Researcher: The site on RsfS, the ribosomal silencing factor from Bacteroidota, mixes aromatic and aliphatic side chains with acidic groups and exposed backbone. A binder has to cover the greasy parts without stranding the polar ones. We start from a minibinder of 82 residues.

Target: MVNNPVAKVQSSSKELDSTKLADIIIESIQEKKGCEIIKMDLRRVTGAICDYFIICHGNSHIQVDAIASFVEEEVKNKTSLIAKPKEGYENKQWILLDYFDVVVHVFIPEFREFYDLEGLWADANTSNIKESISPLKQVKT

Starting binder: SNNLTELEKPQIQLKMRFLIWALRKSIKIMRLKKDVDEEELAELEYYIDFLEELLKNDEVASPEDIERTYEAIMRIAHRLGQ

Predicted structure:
């Protein structure tokens, strides 16, 4: 019997893979017809506070609420994760769901256009990683 | 028209809500590390909570109060980055 004393401790599944979590969230947004879905990869940005921002908008306060609420439901059902914090449900102009490694932003279009998170983040000296996502599914180019 | 100030309020509120969220998340991350100065983090949280109260109690928060609170936050954050 050969004993491999080193190999058996390496697998510590402490956290859900942030890439898989981001995929669940994007699919949930797509199902509720969230618009202009962007995934920002922050993993190589110095001082970043998470791995991904997922950004989209809904065309009404009702749709913004519906998108964010469905994301919460799907993430809870598929991963048992609960956003901590979650903010913005009182006015539905910008809902933020923080899943620690992945942060979701659902805007009304007026607020998204006015304050591009990439611009606000750059003003705080944070680099944006370009990522192109078609509204339907994925970038073909 | 005197609505210029009202048109700017959503922009100020949005920037401040983002700042508050980012700061609280940074504190959460710092508490996961060893050798944190919990007294400094608690002081930072106090000023973040105060800023949030200024914003929640609406339009009476003066730009001067917000600026002073922001400066206190940045001084503490600078010390924590040392």
């Amino acid at each position: 019997m050969v004993n491999n004393p080193v190999a058996k401790v390496q697998s510590s599944s402490k956290e859900l893979d942030s890439t898989k979590l981001a995929d669940i969230i994007i699919e949930s947004i797509q199902e509720k017809k969230g618009c202009e879905i962007i995934k920002m990869d922050l993993r190589r940005v110095t001082g970043a506070i998470c791995d991904y921002f997922i950004i989209c908008h809904g065309n009404s306060h009702i749709q913004v609420d519906a998108i964010a609420s469905f994301v919460e439901e799907e993430v809870k059902n598929k991963t048992s994760l609960i956003a901590k914090p979650k903010e913005g449900y009182e006015n539905k102009q910008w809902i933020l769901l923080d899943y620690f490694d992945v942060v979701v932003h659902v805007f009304i279009p007026e607020f998204r256009e006015f304050y591009d998170l990439e611009g606000l983040w750059a003003d705080a000296n944070t680099s944006n990683i370009k990522e192109s996502i078609s509204p339907l599914k994925q970038v073909k180019t | 028209s005197n609505n210029l100030t009202e048109l700017e309020k959503p922009q100020i509120q949005l920037k401040m809500r983002f700042l508050i969220w980012a700061l609280r998340k940074s504190i959460k991350i710092m508490r996961l590390k060893k050798d944190v100065d919990e007294e400094e983090l608690a002081e930072l949280e106090y000023y973040i909570d105060f800023l949030e109260e200024l914003l929640k109690n609406d339009e009476v928060a003066s730009p001067e109060d917000i600026e002073r609170t922001y400066e206190a936050i940045m001084r503490i954050a600078h010390r924590l980055g040392q």

How do they meet?

Modeller: None of these binders has been made or assayed, so every structure and outcome is a prediction. The binder's first helix lies across the site. Gln11, Leu14, Lys15 and Phe18 face a largely aromatic patch including target Trp94, Phe114 and Tyr115, while Trp21, Lys25, Lys28 and Ile29 cover the region around target Ile49, Asp98 and Phe100. Each variant is built on the best design so far, the reference, and compared with it.

Researcher: What does tyrosine 70 to lysine do, in the third helix?

Modeller: It is predicted to improve binding, and becomes the reference. The tyrosine has no stable partner, whereas the lysine rests against target Leu120. The binder also shifts, bringing Phe18 to target His105, and Ala77 and His78 to target Gly47 and Thr46. The benefit may come from this reseating.

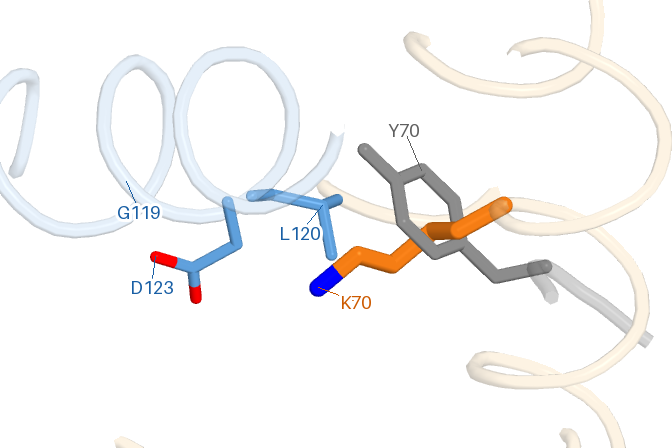
Tyrosine 70 to lysine near target Gly119, Leu120 and Asp123, with the old binder overlaid on the new placement, old side chain gray, new orange and target blue. The close-ups each come from a single predicted structure, whose polar contacts are dashed; the text follows the consensus of the predictions, so the two can differ.

Researcher: And glutamine 11 to lysine, serine 26 to leucine and lysine 70 to isoleucine?

Modeller: That variant is far less likely to bind, by the model. Lys11 and Leu26 only graze the target, and Ile70 lets go of target Leu120. The binder moves and loses target Thr46 and Gly47, suggesting that the third helix disengages, though no single edit can be blamed.

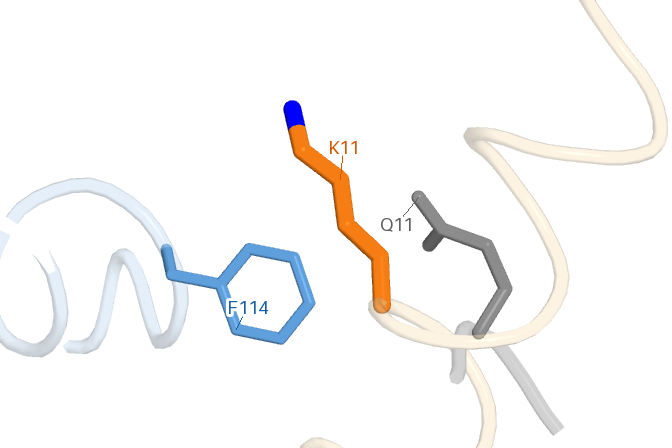
Glutamine 11 to lysine beside target Phe114, with the old binder overlaid on the new placement.

Researcher: What about leucine 14 to tyrosine, phenylalanine 18 to glutamate and methionine 74 to glutamine?

Modeller: They are predicted to impair binding severely. Phe18 fills a hollow lined by target Phe53, Trp94, His105, Leu117, Leu120 and Trp121, of which glutamate keeps only Leu117. Tyr14 reaches more aromatic neighbours and Gln74 hydrogen-bonds to target backbone, but a charge in that greasy hollow probably outweighs both.

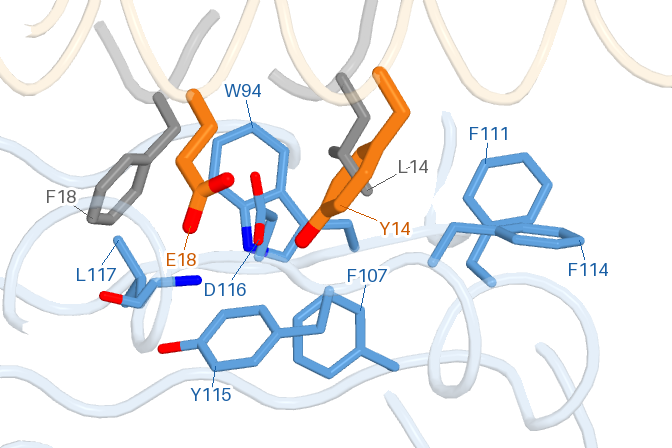
Phenylalanine 18 to glutamate and leucine 14 to tyrosine, near target Trp94, Phe107, Tyr115 and Leu117.

Researcher: How about tryptophan 21 to tyrosine, lysine 25 to tyrosine and lysine 28 to phenylalanine?

Modeller: Binding becomes much less likely, by the model, with no reliable placement. In the reference, Trp21 lies against target Ile49, Phe53, Leu96 and Val103 and hydrogen-bonds to Asp98. Lys25 forms a salt bridge with that aspartate, and both lysines bond to target backbone. The replacement rings presumably cannot reproduce this network.

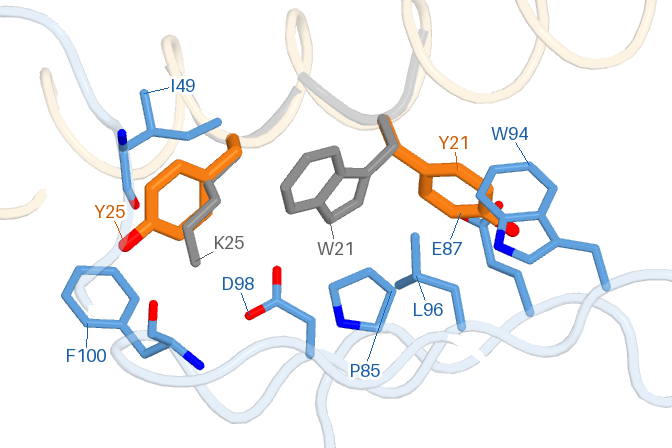
Tryptophan 21 and lysine 25 to tyrosine, overlaid on the earlier placement near target Ile49, Leu96, Asp98 and Phe100.

Researcher: Isoleucine 29 to valine, with lysine 70 to histidine?

Modeller: The pair is predicted to impair binding. Ile29 touches target Ile49 and Phe100, while the shorter valine merely brushes Ile49. His70 keeps target Leu120 and Pro10 gains target Phe111, so lost packing at 29 is a plausible cause, though not an isolated one.

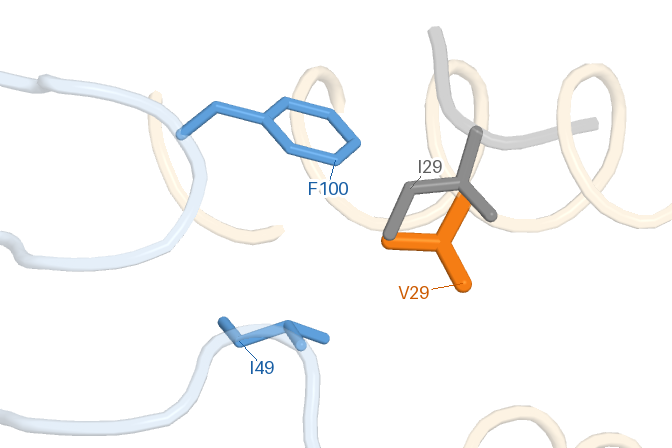
Isoleucine 29 to valine beside target Ile49 and Phe100.

Researcher: Serine 26 to valine, with histidine 78 to lysine?

Modeller: This variant is more likely to bind, by the model, and both edits carry forward. Position 26 still skims target Ile49 and position 78 still meets target Thr46, so the direct contacts explain little. Elsewhere, Lys15 picks up target Phe114 and Met74 picks up target Leu120.

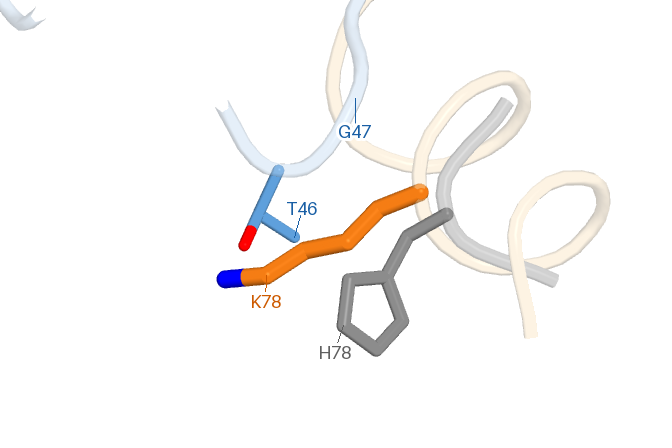
Histidine 78 to lysine beside target Thr46 and Gly47.

Researcher: What follows from leucine 14 to isoleucine, tryptophan 21 to methionine and alanine 77 to glutamine?

Modeller: Predicted binding is greatly impaired, and no dependable complex emerges. Methionine has neither the broad ring of Trp21 nor its hydrogen-bond donor for target Asp98. That is a likely cost, although Leu14 on the aromatic patch and Ala77 against target Gly47 change too.

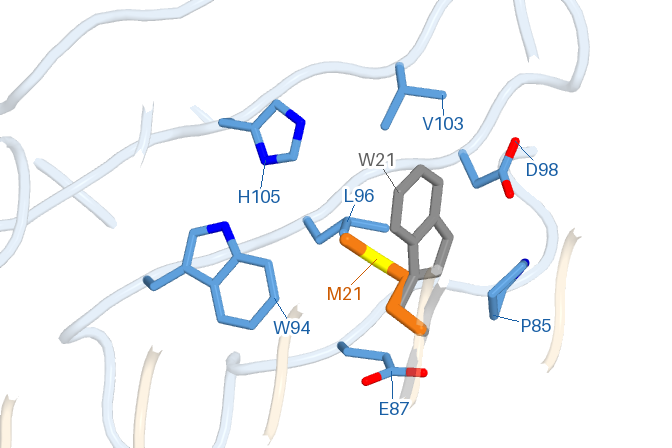
Tryptophan 21 to methionine, overlaid on the earlier placement near target Leu96, Asp98 and Val103.

Researcher: And arginine 17 to valine with alanine 77 to glutamine?

Modeller: By the model, that is far less likely to bind. The contacts do not explain it: Val17 touches target Trp94 as arginine does, and Gln77 keeps target Gly47 while adding a hydrogen bond to the backbone of target Ala48.

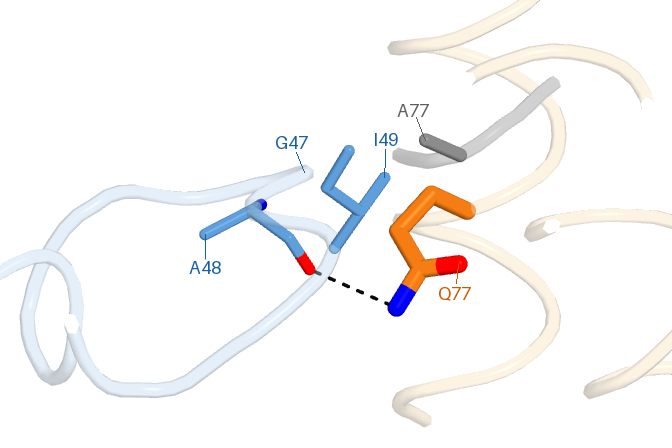
Alanine 77 to glutamine near target Gly47, Ala48 and Ile49.

Researcher: What about arginine 17 to leucine alone?

Modeller: It is predicted to impair binding sharply, leaving the binder's placement uncertain. Arg17 lies against target Trp94. Both aliphatic replacements appear in poor variants, so greasiness seems insufficient here. Arginine's flat, charged end may suit the indole ring or the surrounding water.

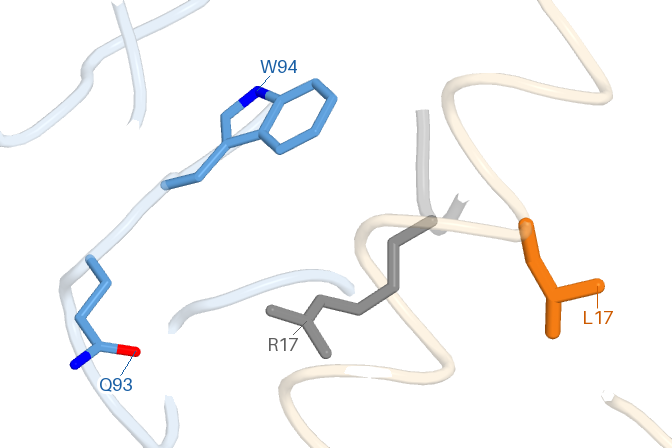
Arginine 17 to leucine beside target Gln93 and Trp94.

Researcher: Lysine 25 to alanine, with isoleucine 73 to valine?

Modeller: Binding is much less likely, by the model, which finds no convincing arrangement. Ile73 has no lasting target contact, so suspicion falls on position 25. Alanine can supply neither the salt bridge to target Asp98 nor the side-chain hydrogen bond to the backbone of target Phe100.

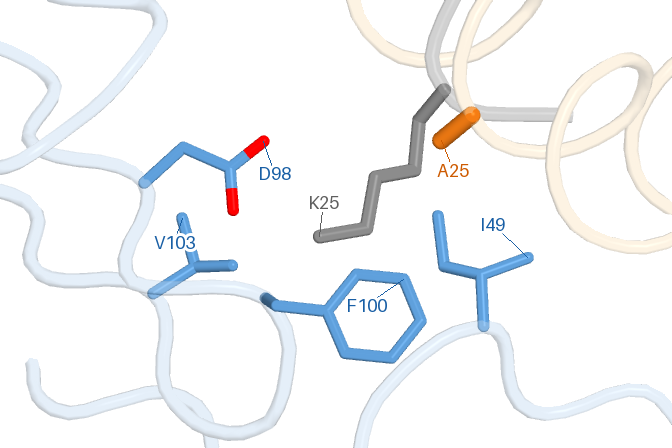
Lysine 25 to alanine near target Ile49, Asp98 and Phe100.

Researcher: How do glutamine 11 to arginine, leucine 14 to valine and methionine 74 to tyrosine fare?

Modeller: Together they are predicted to improve binding, and all enter the reference. Arg11 keeps target Phe111 and Phe114 and adds a hydrogen bond to the backbone of Glu110, perhaps through its longer reach. Val14 trades target Phe107 and Phe114 for Tyr115, while Tyr74 keeps target Trp121 but gives up Leu120. Lys15 also gains target Tyr115, and Trp21 target Pro85. The credit belongs to the set.

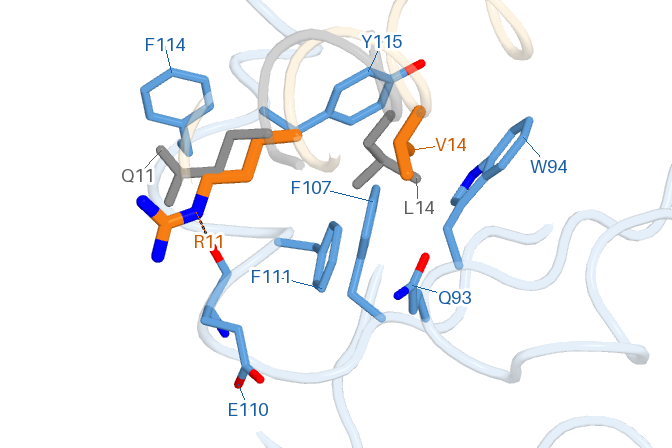
Leucine 14 to valine and glutamine 11 to arginine, near target Trp94, Glu110, Phe111, Phe114 and Tyr115.

Researcher: Phenylalanine 18 to leucine?

Modeller: That makes binding less likely, by the model. Leucine retains target Trp94 and Leu117 but misses Phe53, His105, Tyr115 and Leu120, and binder Tyr74 loses target Trp121. Leucine is hydrophobic, but apparently too small for the hollow.

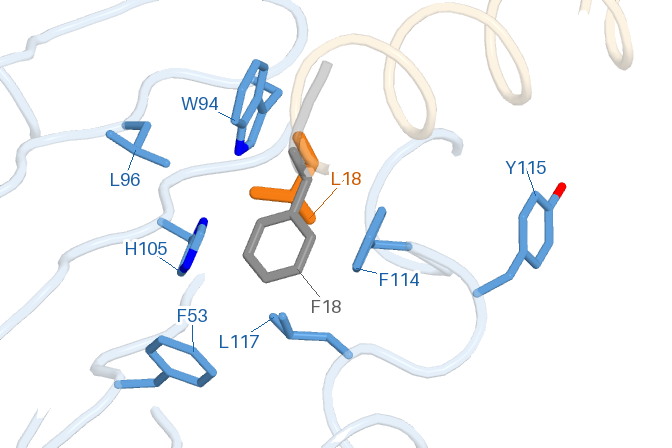
Phenylalanine 18 to leucine among target Phe53, Trp94, His105 and Leu117.

Researcher: Arginine 11 to methionine, lysine 15 to tyrosine and lysine 70 to glutamate?

Modeller: The combination is predicted to impair binding. Met11 loses the bond to target Glu110, though its backbone bonds to target Tyr115. Tyr15 adds target Trp94, and Glu70 hardly reaches target Leu120. The binder shifts, separating Arg17 from target Trp94 and Phe18 from target Phe53, which may cost more than the additions repay.

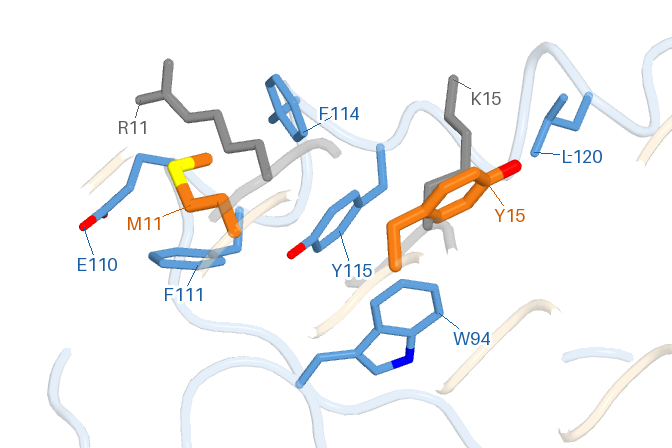
Arginine 11 to methionine and lysine 15 to tyrosine, near target Trp94, Glu110, Phe111 and Tyr115.

Researcher: What of phenylalanine 18 to isoleucine with glutamine 82 to methionine?

Modeller: The variant is far less likely to bind, by the model, and cannot be placed with confidence. Gln82, at the binder's tail, only grazes target Asn3. The likelier culprit is the branched isoleucine replacing a flat ring in the hollow.

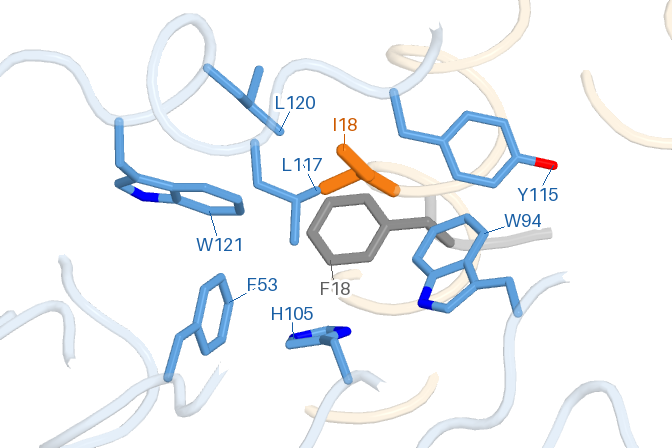
Phenylalanine 18 to isoleucine among target Phe53, Trp94, His105 and Leu120.

Researcher: Leucine 19 to glutamine?

Modeller: Predicted binding is impaired. Leu19 only brushes target Leu120, and glutamine has no consistent contact, yet Lys15, Trp21 and Tyr74 lose target Tyr115, Pro85 and Trp121 respectively. The leucine may help hold other interface residues in position.

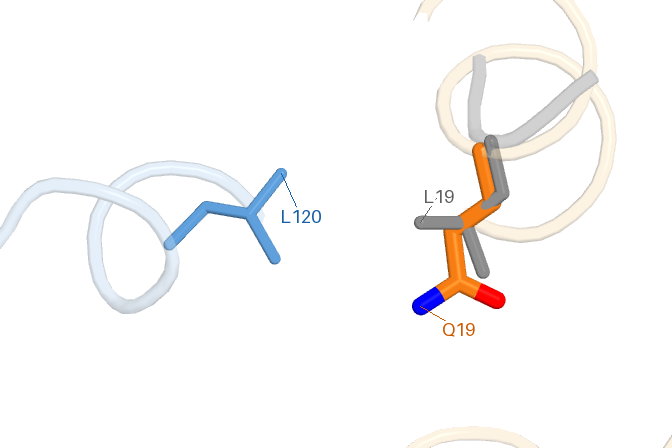
Leucine 19 to glutamine beside target Leu120.

Researcher: And isoleucine 29 to histidine with glutamine 82 to tryptophan?

Modeller: They are predicted to impair binding greatly. Trp82 settles against target Ala48 and Ile49 and bonds backbone to backbone with Gly47, but His29 loses target Pro5 and Ile49. The binder shifts, and Arg11, Lys25 and Tyr74 give up contacts. A new hold at the tail apparently cannot offset this.

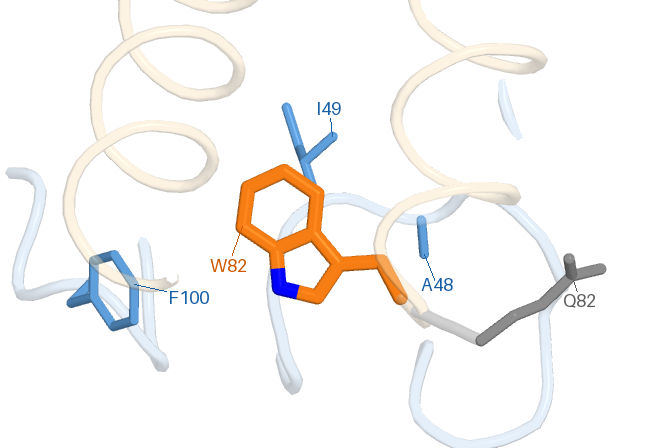
Glutamine 82 to tryptophan near target Ala48, Ile49 and Phe100, with the old binder overlaid on the new placement.

Researcher: Phenylalanine 18 to glutamine?

Modeller: By the model, binding is much less likely. Glutamine touches target Trp94, Leu117 and Leu120 but loses Phe53, His105 and Tyr115. The binder moves, gaining a bond from Lys70 to the backbone of target Gly119 while Arg11 leaves target Glu110 and Phe111. A polar amide seems a poor substitute for the ring.

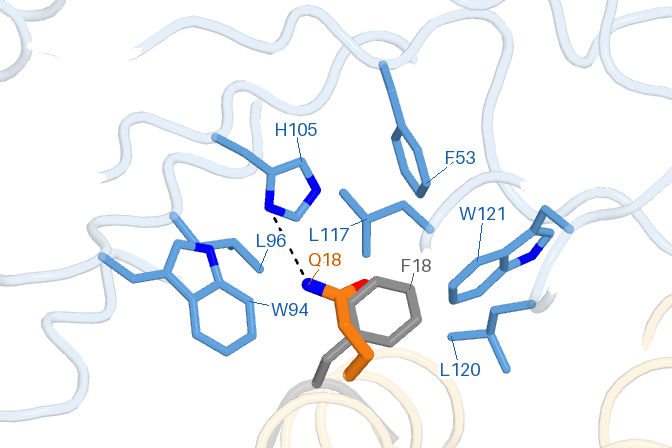
Phenylalanine 18 to glutamine among target Phe53, Trp94, Leu117 and Leu120.

Researcher: Lysine 70 to glutamate, with tyrosine 74 to lysine?

Modeller: Predicted binding is essentially unchanged, and the reference stays. Glu70 keeps target Leu120, Lys74 moves from target Trp121 to that same leucine, and Arg11 loses its bond to target Glu110. These positions may be tolerant, or the edits may compensate for each other.

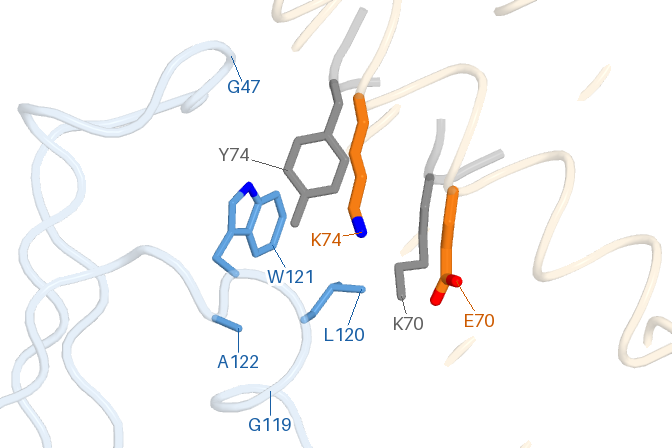
Tyrosine 74 to lysine and lysine 70 to glutamate, near target Gly119, Leu120 and Trp121.

Researcher: Lysine 25 to isoleucine?

Modeller: It is predicted to impair binding severely, with no trustworthy placement. Isoleucine offers hydrocarbon for target Ile49 and Phe100, but nothing for Asp98 or the target backbone. As the alanine variant also suggests, lysine's reach and charged tip appear to matter.

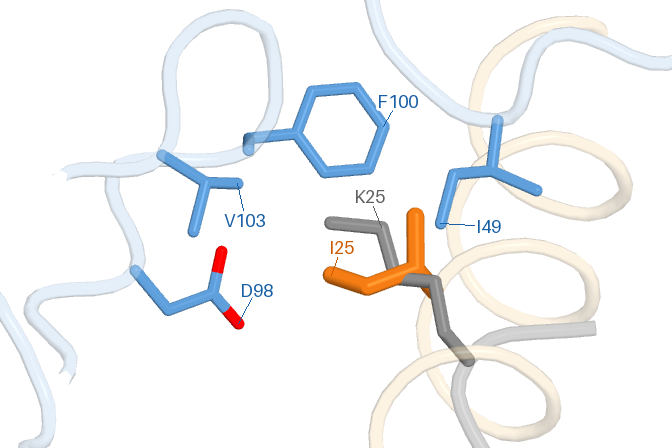
Lysine 25 to isoleucine near target Ile49, Asp98 and Phe100.

Researcher: Which design ranks highest overall?

Modeller: The one combining glutamine 11 to arginine, leucine 14 to valine, serine 26 to valine, tyrosine 70 to lysine, methionine 74 to tyrosine and histidine 78 to lysine. By the model, it is far more likely to bind than the start, and its interface is confidently predicted.

Its sequence: SNNLTELEKPRIQVKMRFLIWALRKVIKIMRLKKDVDEEELAELEYYIDFLEELLKNDEVASPEDIERTKEAIYRIAKRLGQ

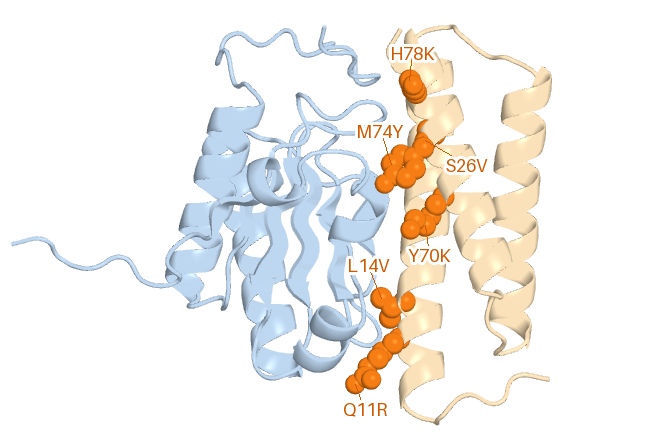
The whole final complex, with the target pale blue, the binder pale orange and side chains that differ from the start as orange spheres.

Researcher: So what does this target want from a binder?

Modeller: The predictions favor a first helix with phenylalanine at 18 filling the hollow by target Phe53 and Trp94, and with tryptophan at 21 and lysine at 25 covering hydrophobic surface while bonding to target Asp98. They also favor arginine at 17 against target Trp94, leucine at 19 and, less certainly, isoleucine at 29.

Around that core, the modelled gains come from lysine at 70 beside target Leu120, from Val26 with Lys78, and from Arg11, Val14 and Tyr74 as a group, although 70 and 74 accept another pairing. The predictions argue against smaller or polar residues at 18, aliphatic ones at 17 or 25, and probably any replacement of Trp21. They also discourage adding contacts at the rim when doing so unseats the first helix.